A leucine on one of the target's strands lay at the centre of this site, with an isoleucine nearby and polar side chains around them. The target was a putative beta-lactamase-inhibitor-like PepSY-like domain-containing protein from an unclassified Alistipes, and the binder was a 66-residue minibinder.

Target sequence: MKKTLFVLLCLLISLTAARGGDKITTTNPERLPVQARKFLSEHFSDTRISIIKIEPKGSATTYDVLMENGVAVAFNHKGMWTEMDAKVGSVPQSAIPADILQYARDRFPGCEVQAAKRDGKNTEIKLSNRTELMFNAKREPIDREKEPRDD

Starting binder: GSSSSSKKKTFYVAEVKGQPLLVKESTLKELQKKADVKILNKMELFANFDSKNFEFWSEEQVDKLL

The predicted pose of the binder on its target:
């Protein structure tokens, strides 16, 4: 009963848009922040947006974008990416900050980036060999127990 | 990942009563028998595709919408 009511509320919100705390689905890229649209057009130009999920919460608003090639990209309210997840493919190299990409390529040549996540302080990437690398806000590798060293 | 162990399937974004829904091909075929459906997007994804942020609607969920 309560789950059925929740589904009806999600449907209603899709029709009315902009209700706080509710999820909205759309295919209209104009519903994304400008910075998110620019990011996708620059780095994901070989694919198109398939569906967008918006969770309106003021400054905590999130935008989840599913691309036609299956890569999911999440953005914050400012349109800055917070998560990219290719699952079984790879995130385009141009979408990864250049110094993070260079570090990963130097340490693990031949690996591709499968996922990336950042929260304003740290950036984490997951490589195709299942290695996870963490970087601070200055994009410097974070020293962990048994983490490989530079060089 | 080995591509020989994964096969691609077709998935759709279909609009029903103004709402875009992410659906599998079998669900789309049932929808088309019951409602006016507009296909917005077509995707070929690995059969085991799972996005934590995007839910596939089942035929039962769509039936309740209709």
């Amino acid at each position: 009963m309560k789950k059925t009511l929740f589904v009806l509320l999600c449907l209603l919100i899709s029709l009315t848009a902009a209700r706080g705390g509710d999820k909205i689905t759309t295919t209209n890229p104009e519903r994304l922040p400008v910075q998110a649209r620019k990011f996708l057009s620059e780095h994901f130009s070989d694919t198109r947006i398939s569906i967008i999920k918006i969770e309106p919460k003021g400054s905590a608003t999130t935008y989840d974008v599913l691309m036609e090639n299956g890569v999911a990209v999440a953005f914050n309210h400012k349109g800055m990416w917070t998560e990219m997840d290719a699952k079984v493919g790879s995130v385009p190299q141009s979408a990864i900050p250049a110094d993070i990409l260079q570090y990963a390529r130097d340490r693990f040549p031949g690996c591709e980036v499968q996922a990336a996540k950042r929260d304003g302080k740290n950036t984490e990437i997951k490589l195709s060999n299942r290695t996870e690398l963490m970087f601070n806000a200055k994009r410097e590798p974070i020293d962990r127990e048994k983490e490989p060293r530079d060089d | 990942g080995s591509s020989s162990s994964s096969k691609k399937k077709t998935f759709y974004v279909a609009e029903v009563k103004g709402q875009p829904l992410l659906v599998k091909e079998s669900t789309l075929k049932e929808l088309q028998k019951k409602a006016d459906v507009k296909i917005l997007n077509k995707m070929e994804l690995f059969a085991n595709f799972d996005s934590k942020n995007f839910e596939f609607w089942s035929e039962e969920q769509v039936d309740k919408l209709l």

All structures and binding changes described here were predicted by computer, and none was measured in the lab.

That leucine, the target's L66, was initially contacted by binder residues M43, F49 and F54, while the target's I51 met V13 and F54. Each mutant was built on, and compared with, the current lead, which at first was the starting binder.

## Mutant 1: P20S, L45N

Once P20S and L45N were introduced, the binder was predicted to bind more weakly. On its second strand, serine kept the proline's backbone hydrogen bond to target T25 but no longer packed against that threonine. Loop residue 45 lost its faint contact with target E68, N69 and G70, and the binder shifted. Either loss of nonpolar surface could have contributed.

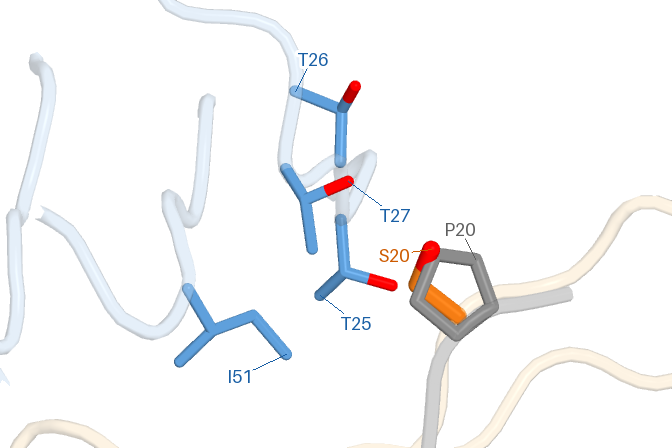
P20S near target T25, T26, T27 and I51, with the old side chain gray, the new one orange and the target's residues blue. The close-ups each come from a single predicted structure, whose polar contacts are dashed; the discussion ignores those that don't recur across predictions.

## Mutant 2: F46N, D50Y

The binder was altered by F46N and D50Y, and its predicted grip tightened. The contacts hardly explained why. Loop residue 46 still lay against target V88, and residue 50, in the second helix, still only grazed target K87. Binder L45 settled onto target N69 and G70, while P20 lost its backbone hydrogen bond. Both substitutions passed into the current lead.

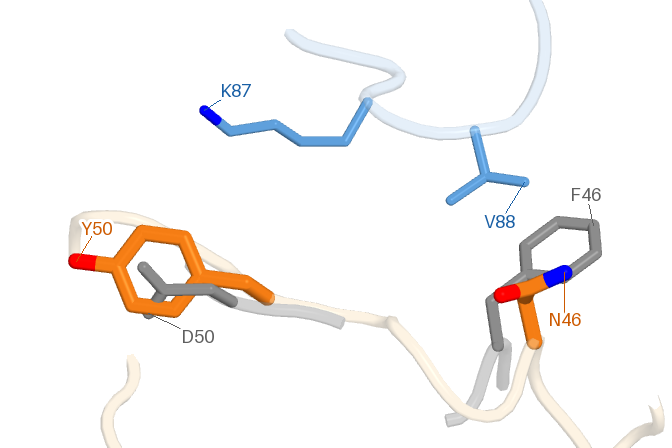
F46N and D50Y beside target K87 and V88.

## Mutant 3: L22F, F49I

In the L22F/F49I variant, predicted recognition of the target was much poorer. On the second strand, F22 contacted target L66 as the leucine had, but helical residue 49 now reached only target G70, losing L66. The binder moved, and its N53 lost a hydrogen bond to target D64. Redistributing bulk around L66 may have spoiled the fit.

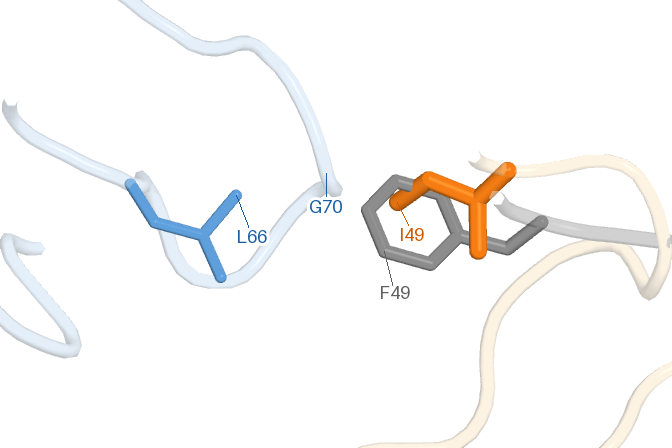
F49I with target L66 and G70.

## Mutant 4: P20W, Y50Q

P20W with Y50Q was flagged for a large predicted loss of affinity. No reliable binding arrangement emerged, so new contacts could not be read. The proline had rested on target T25, T26 and T27, where tryptophan was plausibly too bulky, although removing the ring at position 50 may also have mattered.

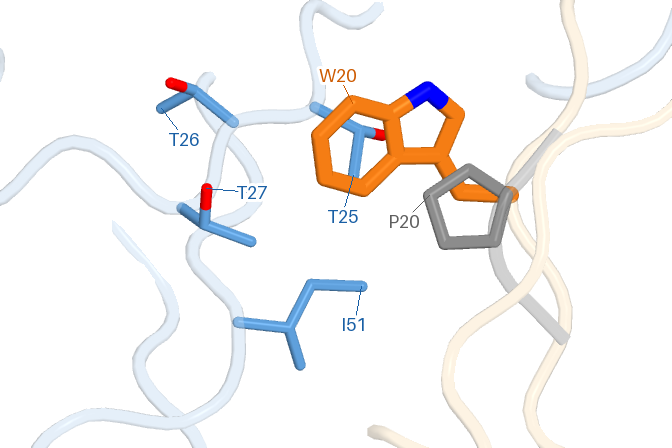
P20W by target T25, T26, T27 and I51.

## Mutant 5: F54Y

The F54Y variant's predicted affinity decreased sharply. This binder loop phenylalanine had lain across target I51, I52, K53, D64, V65 and L66. Tyrosine hydrogen-bonded to the backbone of V65 and L66 and reached target A72, but left the first three residues as the binder shifted. A single hydroxyl was responsible, probably because accommodating it displaced a well-seated ring.

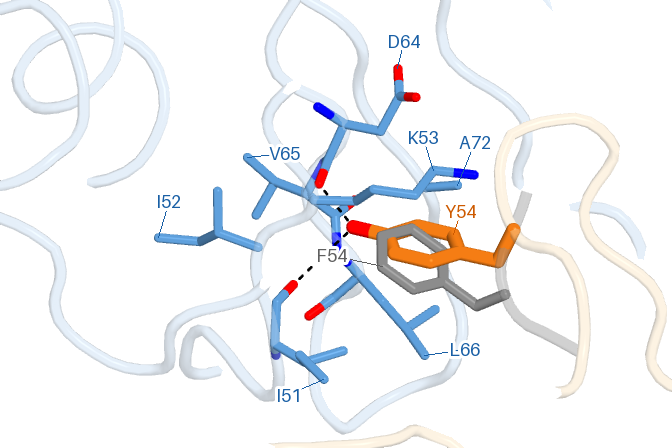
F54Y among target I51, I52, K53, D64, V65, L66 and A72.

## Mutant 6: V13L, Q19E, M43I

With V13L, Q19E and M43I, the binder was expected to bind far less avidly, and no dependable complex was obtained. Of these three strand residues, V13 had contacted target I51, M43 had contacted target S50, L66 and E68, and Q19 had no steady partner. A longer chain at 13 or a branched one at 43 may have fitted badly, but neither was tested alone.

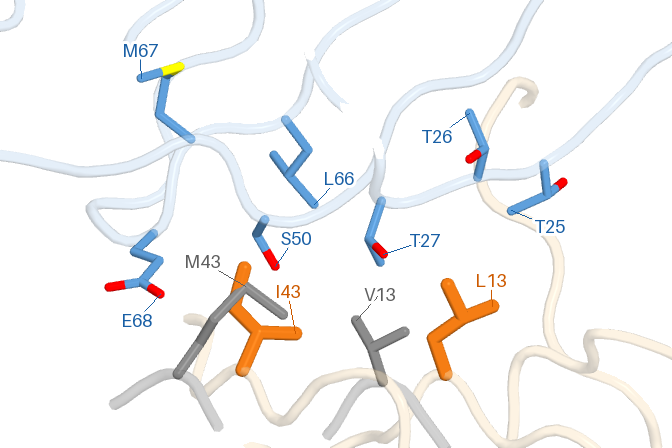
M43I and V13L, with target T25, T26, T27, S50, L66, M67 and E68.

## Mutant 7: N41H

Once N41H was introduced, the binder became tighter in the prediction. On the third strand, histidine preserved the asparagine's packing and backbone hydrogen bond with target S50. It added hydrogen bonds to the target's I49 backbone and E68, and packed against E68 too. A ring that also hydrogen-bonds seemed to suit this polar edge, although binder M43 lost contact with L66. N41H joined the current lead.

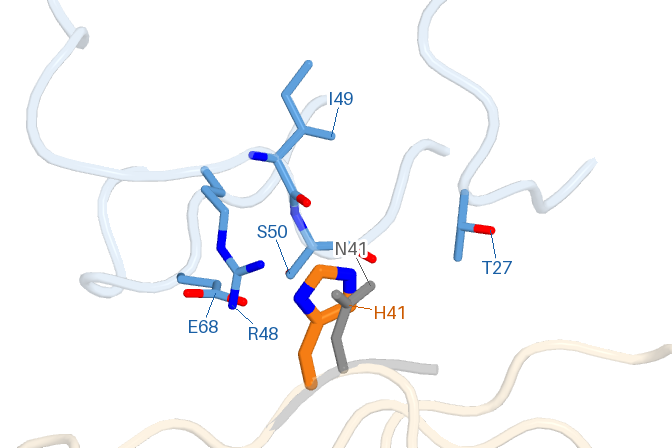
N41H near target T27, R48, I49, S50 and E68.

## Mutant 8: L22M

The L22M substitution loosened the binder's modelled grip. Methionine kept the leucine's contact with target L66 and added I51, but binder H41 lost its packing on E68 and its bond to the I49 backbone, and binder V13 left target S50. The longer, more flexible chain apparently gained its contact at the expense of other residues.

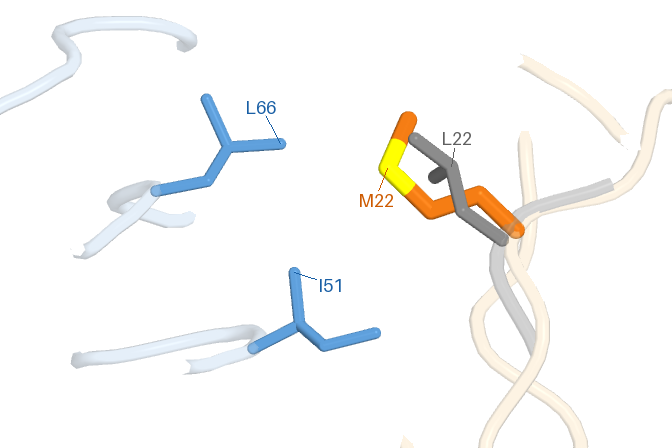
L22M with target I51 and L66.

## Mutant 9: M43H, F49D, E59I

In the M43H/F49D/E59I variant, recognition of the target was predicted to be better. On the third strand, M43 had contacted only target E68, whereas histidine also packed on L66 and hydrogen-bonded to target S50. Residue 49 gave up L66 and G70 for a backbone hydrogen bond to target K87. Residue 59, in the third helix, had no steady contact in either form.

Binder F11 and Y50 now met L66, while L22 switched from L66 to I51. This repacking may have compensated for the missing phenylalanine, though no single substitution could be credited. All three were carried forward.

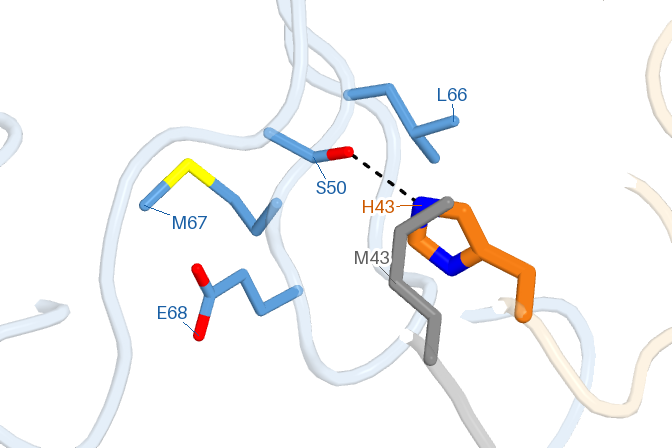
M43H with target S50, L66, M67 and E68.

## Mutant 10: F11M, H41N

F11M with H41N raised a flag for a steep drop in predicted affinity. On the first strand, methionine failed to keep the phenylalanine's contact with target L66. Asparagine hydrogen-bonded to target S50 but lacked the histidine's packing on E68. The reversion at 41 undid an earlier gain, and uncovering part of L66 may have added to the cost.

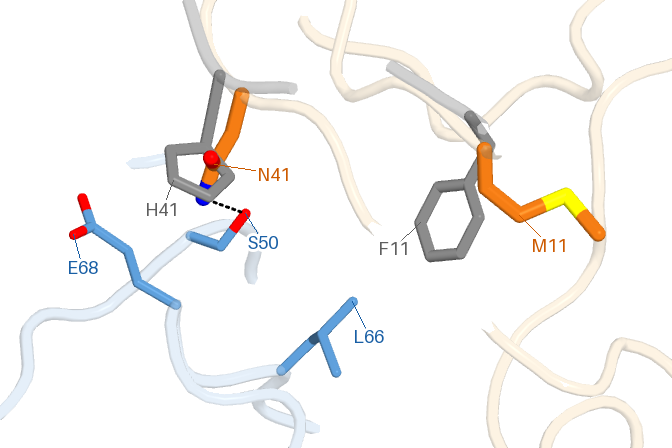
H41N and F11M near target S50, L66 and E68.

## Mutant 11: L22I, L45M, N53G

For the L22I/L45M/N53G variant, computed affinity fell steeply. Isoleucine only brushed target I51, and residue 45 moved from target V88 to K87. In the second helix, glycine kept the backbone bond to target K53 but had no side chain to offer D64. Binder Y50 also lost L66 and G70, so the damage probably extended beyond the substituted sites.

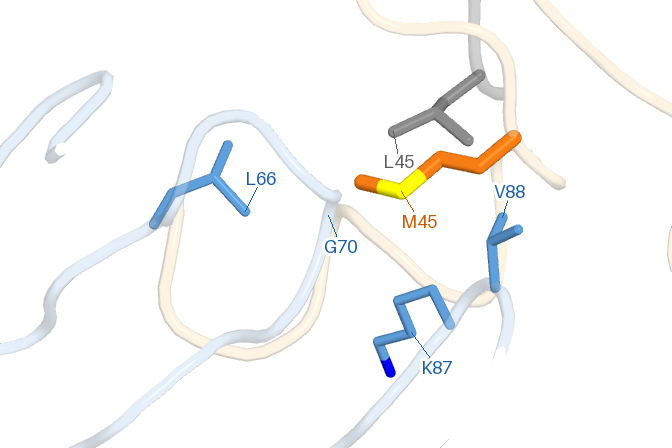
L45M with target L66, G70, K87 and V88.

## Mutant 12: L21Q, L45V

With L21Q and L45V, the binder was predicted to hold the target much less avidly. Residue 21, on the second strand, made only marginal contact before and after, while the shorter valine no longer reached target V88. The binder shifted, and Y50 lost its packing on L66 and G70 and its hydrogen bond to the G70 backbone. Either substitution might have unseated it indirectly.

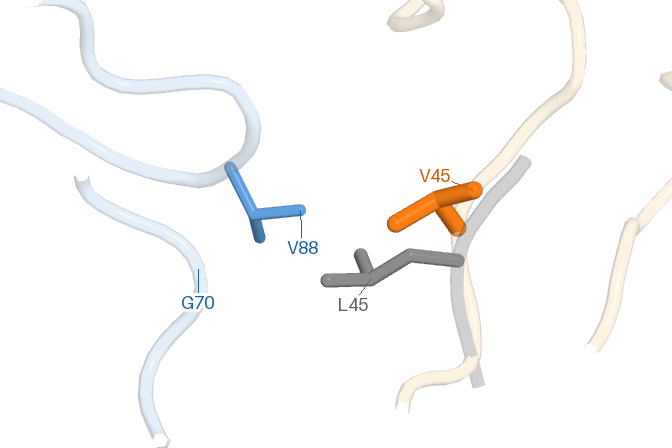
L45V near target G70 and V88.

## Mutant 13: Q19E, H41S, Y50D

Once Q19E, H41S and Y50D were introduced, predicted binding became far weaker. Residue 19 lost a glancing contact with target T25, and serine at 41 exchanged packing on E68 for a hydrogen bond to target S50. Binder Y50 had covered target L66, G70 and K87, whereas aspartate made no steady contact in the shifted complex. Small polar groups seemed poor replacements for the two rings.

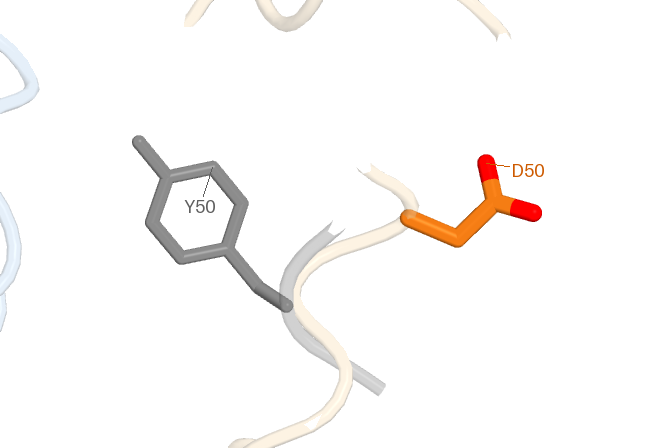
Y50D, with the old binder laid onto the new pose and no target residue close enough to be drawn.

## Mutant 14: L40G, L45Q, N53D

The binder was altered by L40G, L45Q and N53D, and its predicted grip stayed about the same. Residue 40, on the third strand, lost only a faint contact with target T27. Glutamine traded V88 packing for a hydrogen bond to the target's N69 backbone. Aspartate kept the backbone bond to target K53 and replaced the D64 hydrogen bond with a salt bridge to K87. These exchanges may have balanced out, and the current lead was retained.

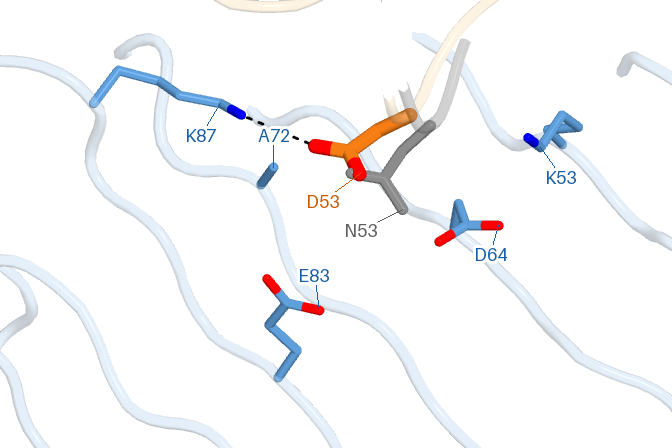
N53D among target K53, D64, A72, E83 and K87.

## Mutant 15: F54S

In the F54S variant, modelled recognition was far poorer. Serine lost all the ring's packing on target D64, V65 and L66 and merely skimmed K53. The binder shifted, and Y50 came away from G70. Together with F54Y, this suggested that the spot needed both bulk and a nonpolar tip.

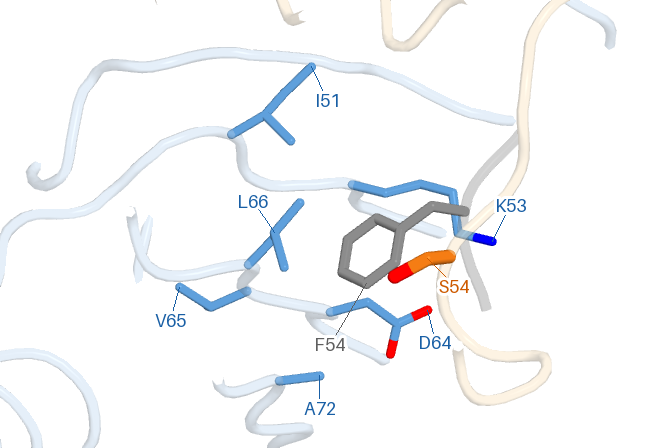
F54S with target I51, K53, D64, V65, L66 and A72.

## Mutant 16: P20L

P20L was flagged for a major loss of predicted affinity. Leucine still packed on target T25, T26 and T27, and a backbone hydrogen bond to T25 appeared, so the local contacts did not explain the result. The binder shifted, however, and Y50 lost L66 and its bond to G70. Proline's compact, rigid ring may have helped set the binder's orientation.

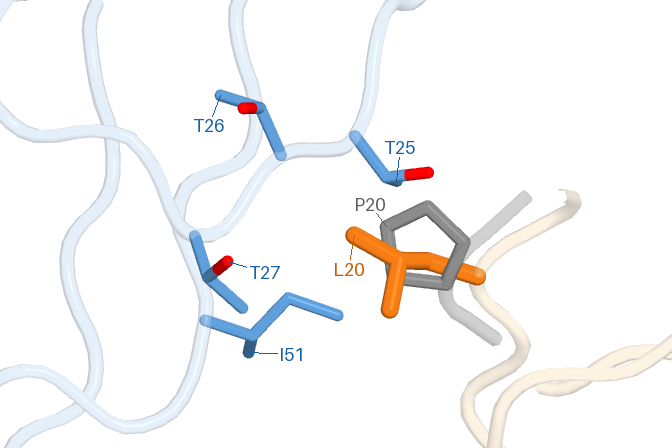
P20L by target T25, T26, T27 and I51.

## Mutant 17: N53Y, F54Y

The N53Y/F54Y variant's computed affinity decreased greatly. Binder Y53 exchanged the hydrogen bond to target D64 for bonds to E83 and D85. Y54 again bonded to the backbone of V65 and L66 but stopped packing on V65, and binder E55 lost its salt bridge to target K23. F54Y had been costly alone in an earlier lead, so it was a likely contributor here.

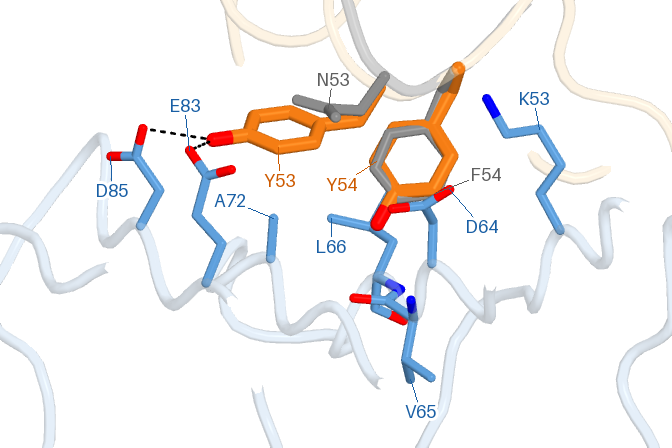
F54Y and N53Y among target K53, D64, V65, L66, A72, E83 and D85.

## The overall best design

Mutant 9 remained the best, carrying N41H, M43H, F46N, F49D, D50Y and E59I. It was predicted to bind far better than the starting design, with a confidently modelled interface.

Final binder: GSSSSSKKKTFYVAEVKGQPLLVKESTLKELQKKADVKILHKHELNANDYSKNFEFWSIEQVDKLL

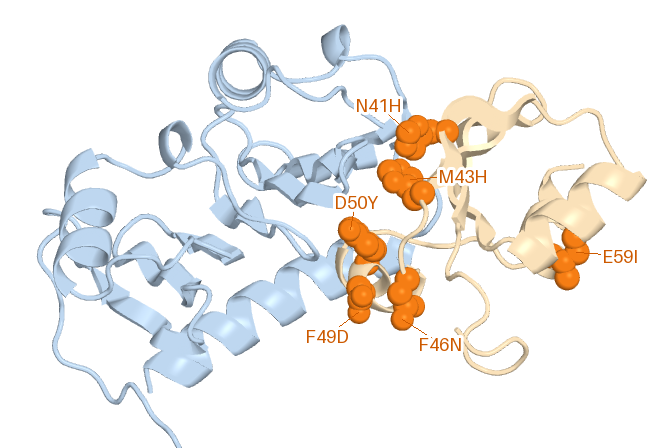
The whole final complex, with the target pale blue, the binder pale orange and the side chains that differ from the start as orange spheres.

## What this target wants

The predictions favored rings gathered around the target's L66, supplied by binder F11, H43, Y50 and F54, with V13 and L22 against target I51. Single substitutions gave the firmest evidence: phenylalanine was preferred to tyrosine or serine at 54, proline to leucine at 20, leucine to methionine at 22, and histidine to asparagine at 41, beside target E68. Support for F11, H43 and Y50 came only from combined substitutions, although several of the poorest mutants lost Y50's contact with L66 or G70.

The rim appeared more forgiving, since one mutant accepted glycine at 40, glutamine at 45 and aspartate at 53 together. Other changes at 45 and 53 occurred in poorer mutants, so that tolerance may be narrow.

Above all, the predictions argued against replacing F54 or P20, stripping the rings from 41 and 50, or trading central packing for extra hydrogen bonds. Such bonds repeatedly appeared in mutants that were expected to bind much more weakly.